Designing a minibinder for a DUF3168 domain-containing protein

The target is a DUF3168 domain-containing protein from Novosphingopyxis.

Target sequence: MSAATIVREAALAALRDDPFLSTRLNGVYDSVPSGAQPPFTYLPDILSVDWGTKTARGRELRLGVMVEAPEATVLPDLADAAEAAILALPPDLPGWRIASCVYWRSLASDEGKRRRRLIEFRVRMLEH

Starting binder sequence: MISRAAKEAMAQRIFEGLLRQTGDFEEALELFDLGYDEMAEQDDAEGFYRGMMRFREEYKDNPIVRRAFEEIRDEIEEFRRRHGVRR

Predicted complex (target, then binder):
Amino acid sequence: MSAATIVREAALAALRDDPFLSTRLNGVYDSVPSGAQPPFTYLPDILSVDWGTKTARGRELRLGVMVEAPEATVLPDLADAAEAAILALPPDLPGWRIASCVYWRSLASDEGKRRRRLIEFRVRMLEH
Amino acid sequence: MISRAAKEAMAQRIFEGLLRQTGDFEEALELFDLGYDEMAEQDDAEGFYRGMMRFREEYKDNPIVRRAFEEIRDEIEEFRRRHGVRR
């Protein structure tokens, strides 16, 4: 199974299992259903490139979490919890190990009806 | 040295400029990605500012990028002054 698939499943599980998020989000989605009501999170498509050592195959991923909120005042707390959940991913995953997971950037928009924050991480993984 | 918060605040201004010019989150993000990685890798405010100026210069022929940077020129100058960076 690809590094991208494995880390996506781990990220979704971490967001779903987080105590702060689980009591506040209406959903954590792989694919956002029609009519989904904020607040919720979803994962954008993952970009992946070859990375590795002489002895192990690896991948570098741009992992993102999109957080949508009904009001600008709740978005920072939800985004902070989502970031913390991703940074705390367990490193040993099926067929892969997270060598590093670091914050990369955050961007936000308030497009009237859509209040969103994208948080991106650079994740480096080694196959085992 | 430059704090994560200072990088985020300036990056957000650039992204908002692109968002106002495009009207579309995904298009603004694609344009933002043309130059942000180099900026983000800088360790101090001068490097971050110089990276931002390289982004502006390299894409000055793109009218969306040009207008976004023109719109936020005062915020860029404020960043420069606040962080003690020479022009």

All structures and binding outcomes here are computed predictions, not experimental measurements.

What is the predicted binding outcome of changing the binder's phenylalanine 15 to tyrosine? A large reduction, so the starting design remains the running best. Phe15, in the first helix, packs against target Leu107. An added hydroxyl may be unwelcome at this greasy contact, but the variant has no reliably modelled pose to confirm that.

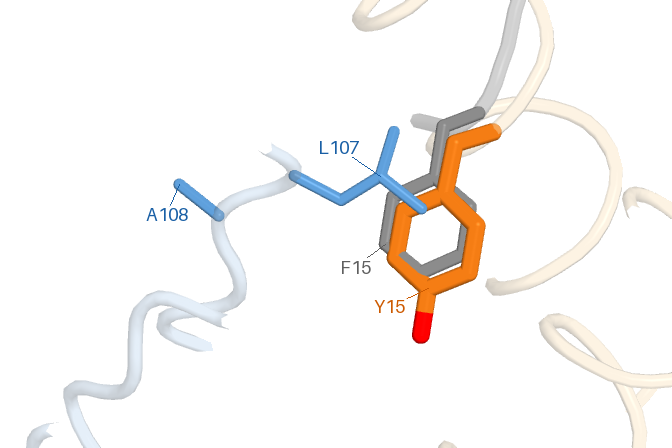
Phenylalanine 15 to tyrosine near target Leu107 and Ala108, with the old side chain gray, the new one orange and target residues blue. Dashes in these pictures mark polar contacts in a single prediction; the text goes by what most predictions agree on, which may be fewer bonds.

With phenylalanine 32 to arginine and aspartate 37 to asparagine, is the variant a poorer predicted binder than the running best? Yes, much poorer. In the second helix, Phe32 lies against target Arg105 and Leu107. Arginine there pairs with target Glu120 but brings positive charge close to Arg62 and Arg105. Asn37 gives up a salt bridge to target Arg62 and hydrogen bonds to Arg105 instead of Trp104. Charge repulsion is a plausible cause, though either replacement could contribute.

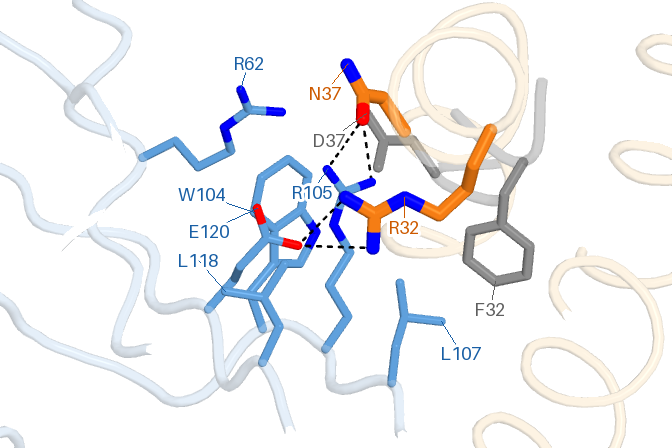
Phenylalanine 32 to arginine and aspartate 37 to asparagine, with target Arg62, Trp104, Arg105, Leu107 and Glu120.

Is phenylalanine 25 to lysine, with phenylalanine 32 to isoleucine, neutral for predicted binding? No, it is strongly detrimental. Phe25, in the second helix, covers target Met66, Ser109 and Arg116. Lysine forms a salt bridge with target Glu111, but leaves Met66 and sits near the like-charged Arg116. Ile32 only grazes target Arg105. The new salt bridge apparently cannot make up for the lost packing.

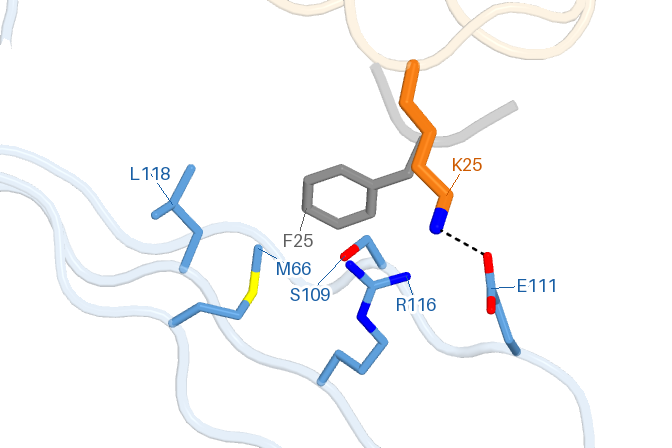
Phenylalanine 25 to lysine, with target Met66, Ser109, Glu111 and Arg116.

In which direction does glutamine 12 to glutamate, with phenylalanine 32 to valine, shift predicted affinity? Sharply downward. Gln12, in the first helix, rests on target Ala108 and hydrogen bonds to its backbone. Glutamate lacks the amide's hydrogen bond donor, and valine offers less surface than phenylalanine. Either might matter, but no dependable pose emerges.

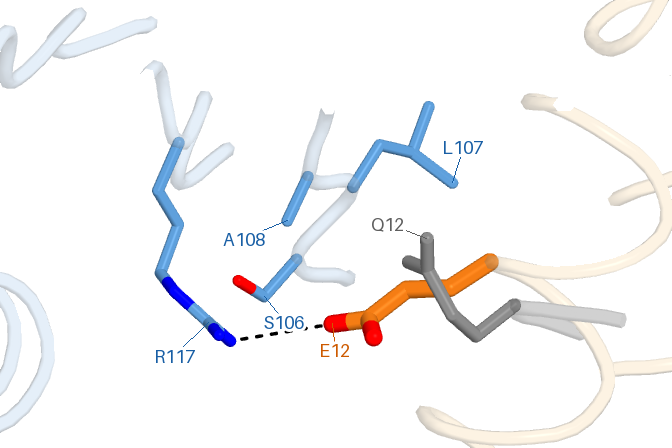
Glutamine 12 to glutamate, with target Ser106, Leu107 and Ala108.

What does glutamine 12 to methionine, with leucine 29 to alanine, do to modelled binding? It reduces it greatly. Methionine cannot reproduce the glutamine's hydrogen bond, and alanine removes most of a second-helix side chain that packs against target Leu118. The pose is again uncertain, so these explanations rest on chemistry alone.

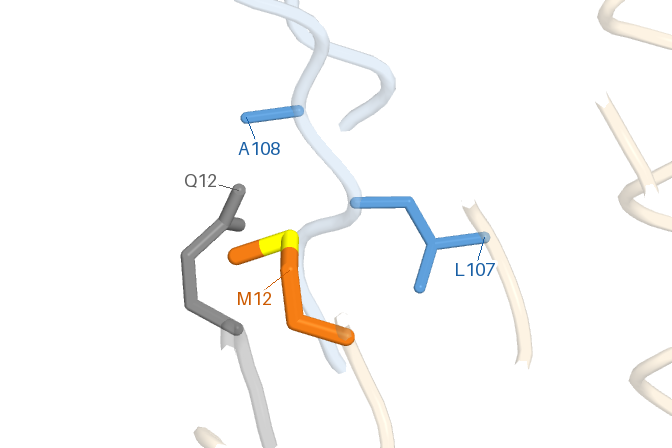
Glutamine 12 to methionine, with target Leu107 and Ala108.

Is the variant with glutamine 12 to histidine and alanine 40 to glycine expected to bind more poorly than the running best? Yes, far more poorly. His12 loses the backbone hydrogen bond and hardly reaches target Ala108. Gly40, in the second helix, gives up packing on target Trp104, which binder Tyr36 now contacts. Every variant so far that replaces Gln12 fares badly, suggesting that its amide matters, although each carries another replacement.

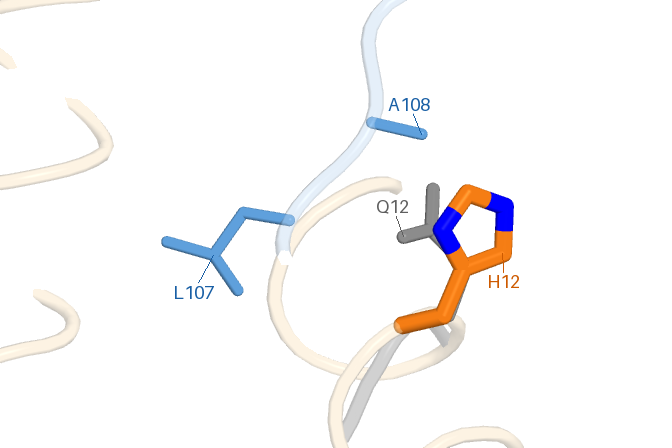
Glutamine 12 to histidine, with target Leu107 and Ala108.

Is aspartate 37 to serine a neutral change for predicted binding? Yes, about neutral, and it is not kept. Serine loses the salt bridge to target Arg62 and the hydrogen bond to Trp104. Binder Asp33, a helical turn away, takes over the pairing with Arg62, which may explain the tolerance.

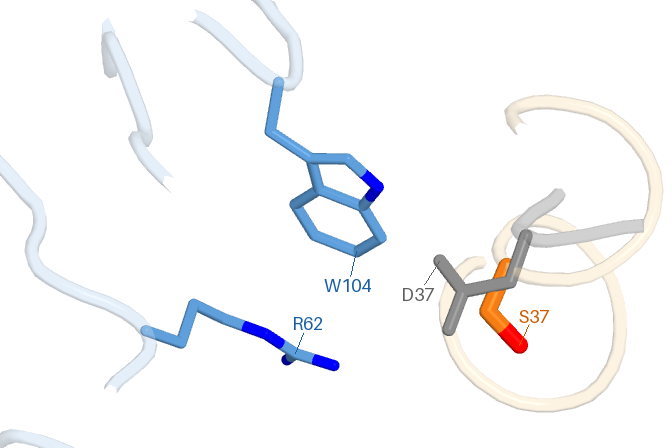
Aspartate 37 to serine, with target Arg62 and Trp104.

Predict how phenylalanine 15 to methionine, with leucine 19 to valine, shifts affinity. Downward, with a clear drop expected. Met15 still packs against target Leu107. Leu19, also in the first helix, contacts target Ser109 and Glu111, whereas the shorter valine only brushes Glu111. Both replacements may loosen the fit.

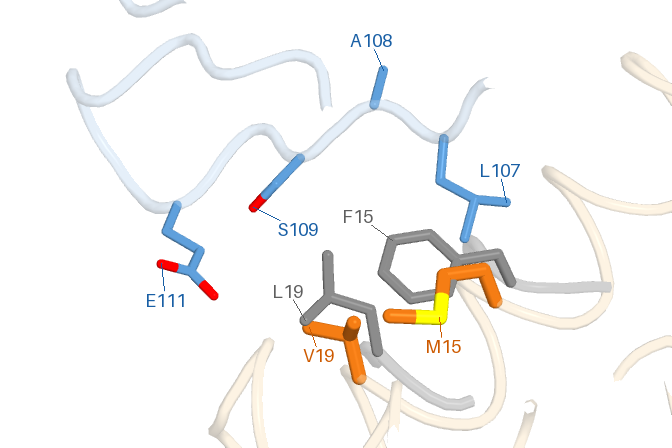
Phenylalanine 15 to methionine and leucine 19 to valine, with target Leu107, Ser109 and Glu111.

What is the computed binding outcome of arginine 4 to lysine with leucine 29 to isoleucine? A reduction. Arg4, early in the first helix, forms a salt bridge with target Glu83 and lies against Tyr103. Lysine keeps the charge but neither interaction, and binder Glu8 also loses its hydrogen bond to Tyr103. Ile29 retains target Leu118 and adds Leu107, so the losses around position 4 seem the likelier cause, though neither replacement is isolated.

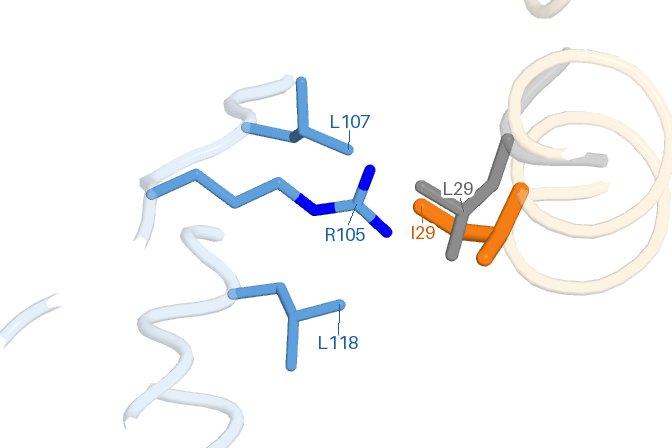
Leucine 29 to isoleucine, with target Leu107 and Leu118.

Does glutamate 26 to histidine, with tyrosine 36 to phenylalanine, give a poorer predicted binder than the running best? Yes, a poorer one. Both sit in the second helix. Glu26 lightly touches target Arg116, and histidine makes similarly faint contacts with Tyr42, Met66 and Arg116. Phe36 packs against target Arg105 just as tyrosine does. These contacts do not explain the decline.

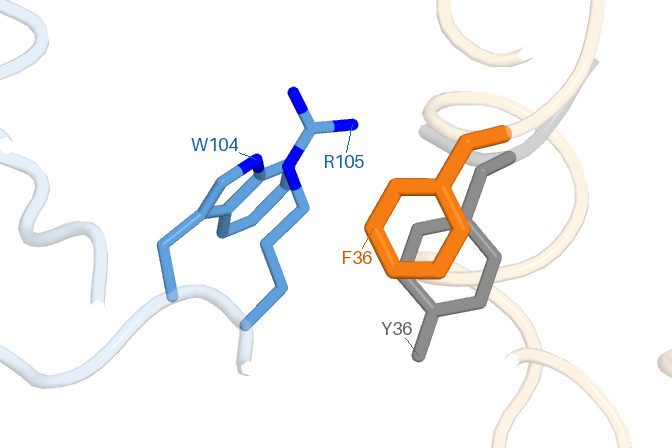
Tyrosine 36 to phenylalanine, with target Trp104 and Arg105.

Is glutamate 8 to leucine neutral as far as modelled binding goes? No, it is very detrimental. Glu8, in the first helix, both packs against and hydrogen bonds to target Tyr103. Leucine cannot make that bond and only skims Tyr103, Arg105 and Ser106, while binder Ala40 loses its packing on target Trp104. Position 8 appears to need a hydrogen bond acceptor.

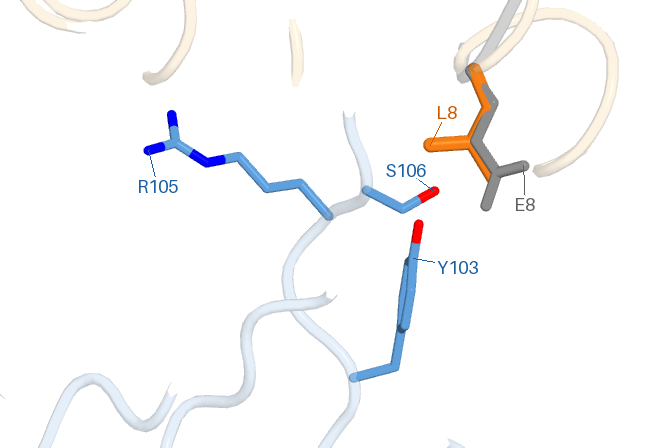
Glutamate 8 to leucine, with target Tyr103, Arg105 and Ser106.

Which way does phenylalanine 15 to methionine alone move predicted affinity? Downward. The contact with target Leu107 survives, but a flexible chain probably fits it less well than a flat ring. This replacement is thus unfavorable even with binder Leu19 intact.

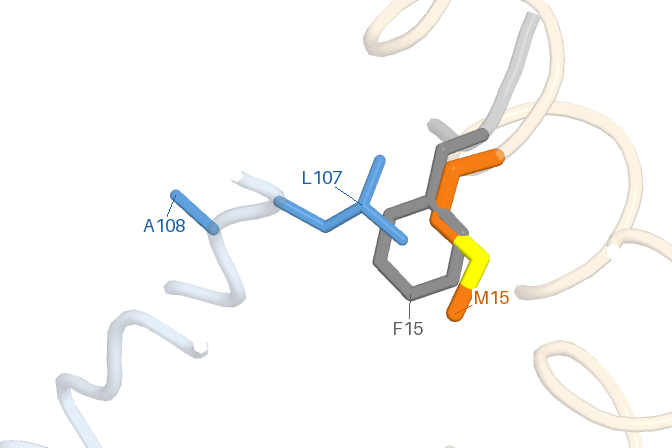
Phenylalanine 15 to methionine, with target Leu107 and Ala108.

What binding outcome is expected from arginine 4 to tyrosine with phenylalanine 25 to methionine? A large reduction. Tyr4 stays against target Tyr103 and hydrogen bonds to the Trp104 backbone, but forfeits the Glu83 salt bridge. Met25 keeps the same partners as phenylalanine, perhaps less snugly. Both variants that replace Arg4 lose that bridge and fare worse, hinting at its value.

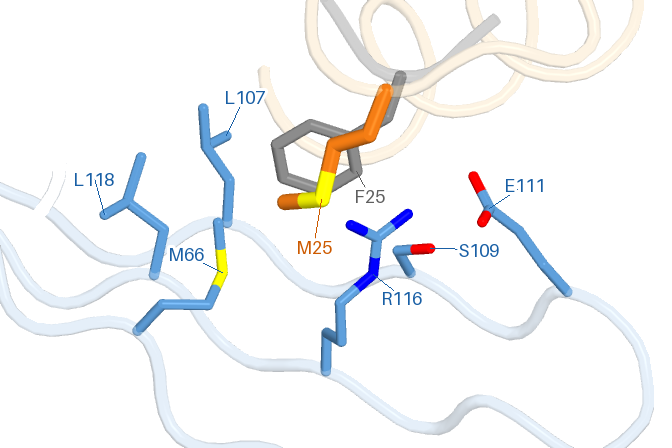
Phenylalanine 25 to methionine, with target Met66, Ser109 and Arg116.

Is the variant with phenylalanine 25 to tyrosine and glutamate 26 to aspartate a poorer predicted binder than the running best? No, it is roughly equivalent, and the starting design stays. Tyr25 preserves packing on target Met66, Ser109 and Arg116 and adds Glu111. Asp26 makes no lasting target contact, but Glu26 had little to lose. This site seems to accept either aromatic ring.

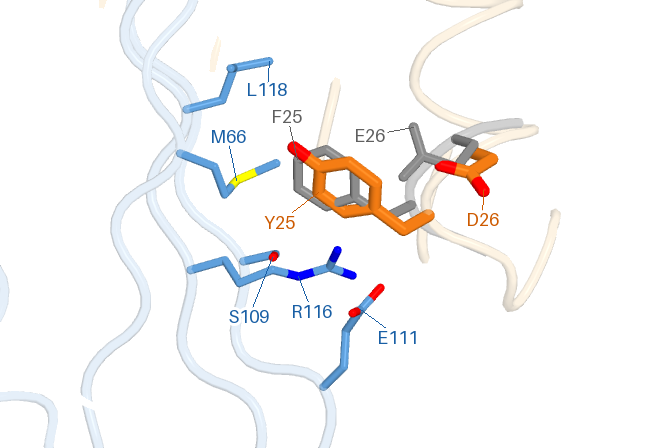
Phenylalanine 25 to tyrosine and glutamate 26 to aspartate, with target Met66, Ser109, Glu111 and Arg116.

Is glutamate 8 to aspartate neutral for computed binding? No, it is beneficial, and this variant becomes the running best. Asp8 keeps both the hydrogen bond and the packing with target Tyr103, so the contacts alone do not explain the gain. A shorter side chain may hold the same carboxylate in place at a smaller cost in flexibility.

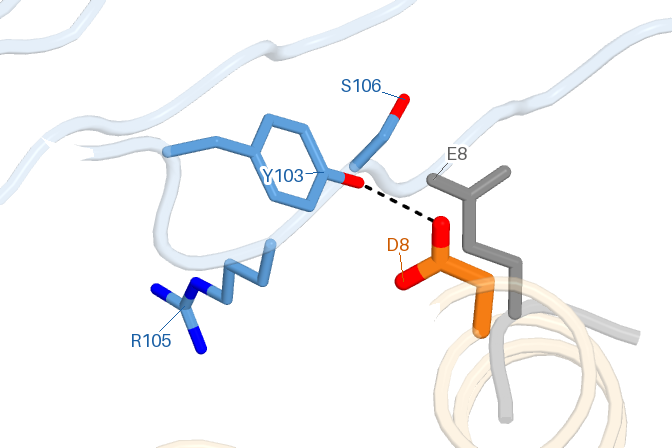
Glutamate 8 to aspartate, with target Tyr103, Arg105 and Ser106.

With Asp8 in place, predict how glutamine 12 to isoleucine shifts affinity. Steeply downward in the model, so Gln12 stays. Isoleucine packs against target Leu107 and Ala108 but cannot hydrogen bond to the backbone. Binder Asp8 also loses packing on target Tyr103, and binder Asp37 its hydrogen bond to Trp104. This lone replacement supports the inference that Gln12 helps position the binder in a way that hydrophobic contact cannot.

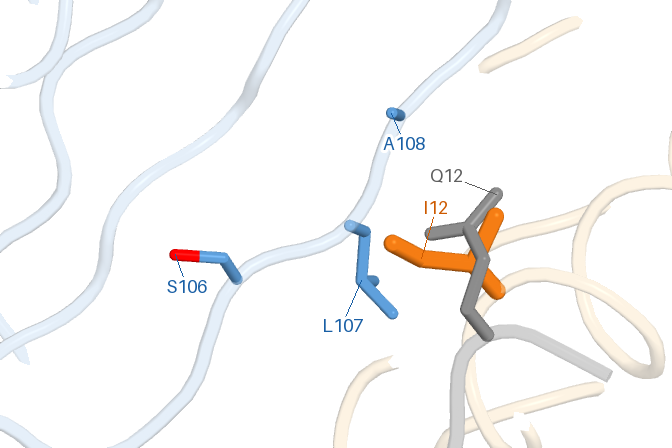
Glutamine 12 to isoleucine, with target Leu107 and Ala108.

What is the predicted binding outcome of phenylalanine 32 to isoleucine with alanine 40 to glycine? An improvement, and both are kept. Ile32 packs against target Leu107 but no longer Arg105. Gly40 scarcely touches target Trp104, and binder Asp37 loses its contacts there, while binder Tyr36 settles against that ring. Binder Asp33 also ends up near the like-charged target Glu120. Smaller side chains may let the second helix seat better, but the contacts give no clear explanation, and neither replacement can be credited alone. Each appeared earlier in a much poorer variant, which points to Lys25 and His12 as the likelier liabilities there.

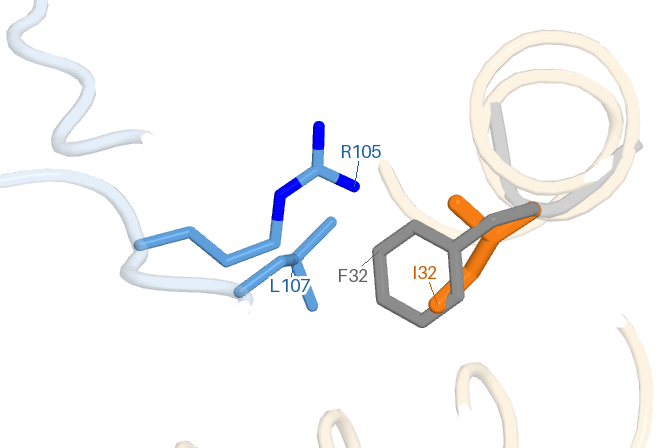
Phenylalanine 32 to isoleucine, with target Arg105 and Leu107.

The overall best design carries glutamate 8 to aspartate, phenylalanine 32 to isoleucine and alanine 40 to glycine. It is predicted to bind far better than the start, with a confidently modelled interface.

Final binder sequence: MISRAAKDAMAQRIFEGLLRQTGDFEEALELIDLGYDEMGEQDDAEGFYRGMMRFREEYKDNPIVRRAFEEIRDEIEEFRRRHGVRR

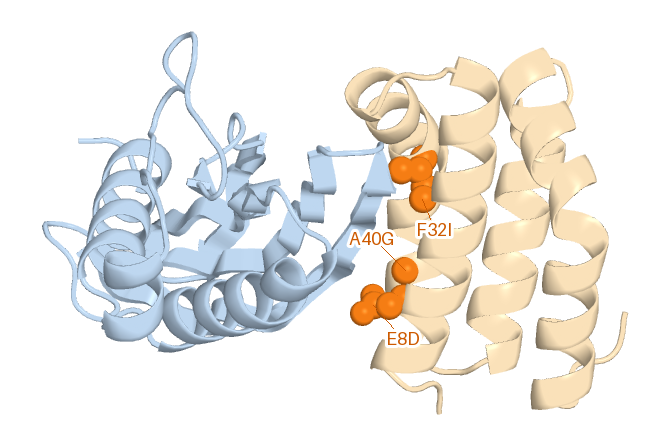
The final complex, with the target pale blue, the binder pale orange and side chains that differ from the start as orange spheres.

The predictions favor a binder that lays two helices across the target's strands, with precise polar anchors beside a hydrophobic patch. In the binder's first helix, they favor Gln12 for the backbone of target Ala108, a carboxylate at position 8, preferably aspartate, for Tyr103, and probably Arg4 for Glu83. Phe15 suits target Leu107 better than methionine or tyrosine does, and binder Leu19 reaches target Ser109.

In the second helix, the predictions favor an aromatic ring at position 25 over target Met66, Ser109 and Arg116, and hydrophobic side chains at 29 and 32 against Leu118 and Leu107. Ile32 is favored together with Gly40, with Tyr36 lying against target Trp104 and Arg105. Binder Glu26, Asp33, Asp37 and Glu41 pair with target Arg116, Arg105, Arg62 and Arg122 respectively, although position 37 tolerated serine in the starting design. The predictions disfavor trading the hydrogen bonds at binder positions 8 and 12 for hydrophobic bulk and, on the weaker evidence of paired replacements, putting positive charge at 25 or 32 beside the target's arginines.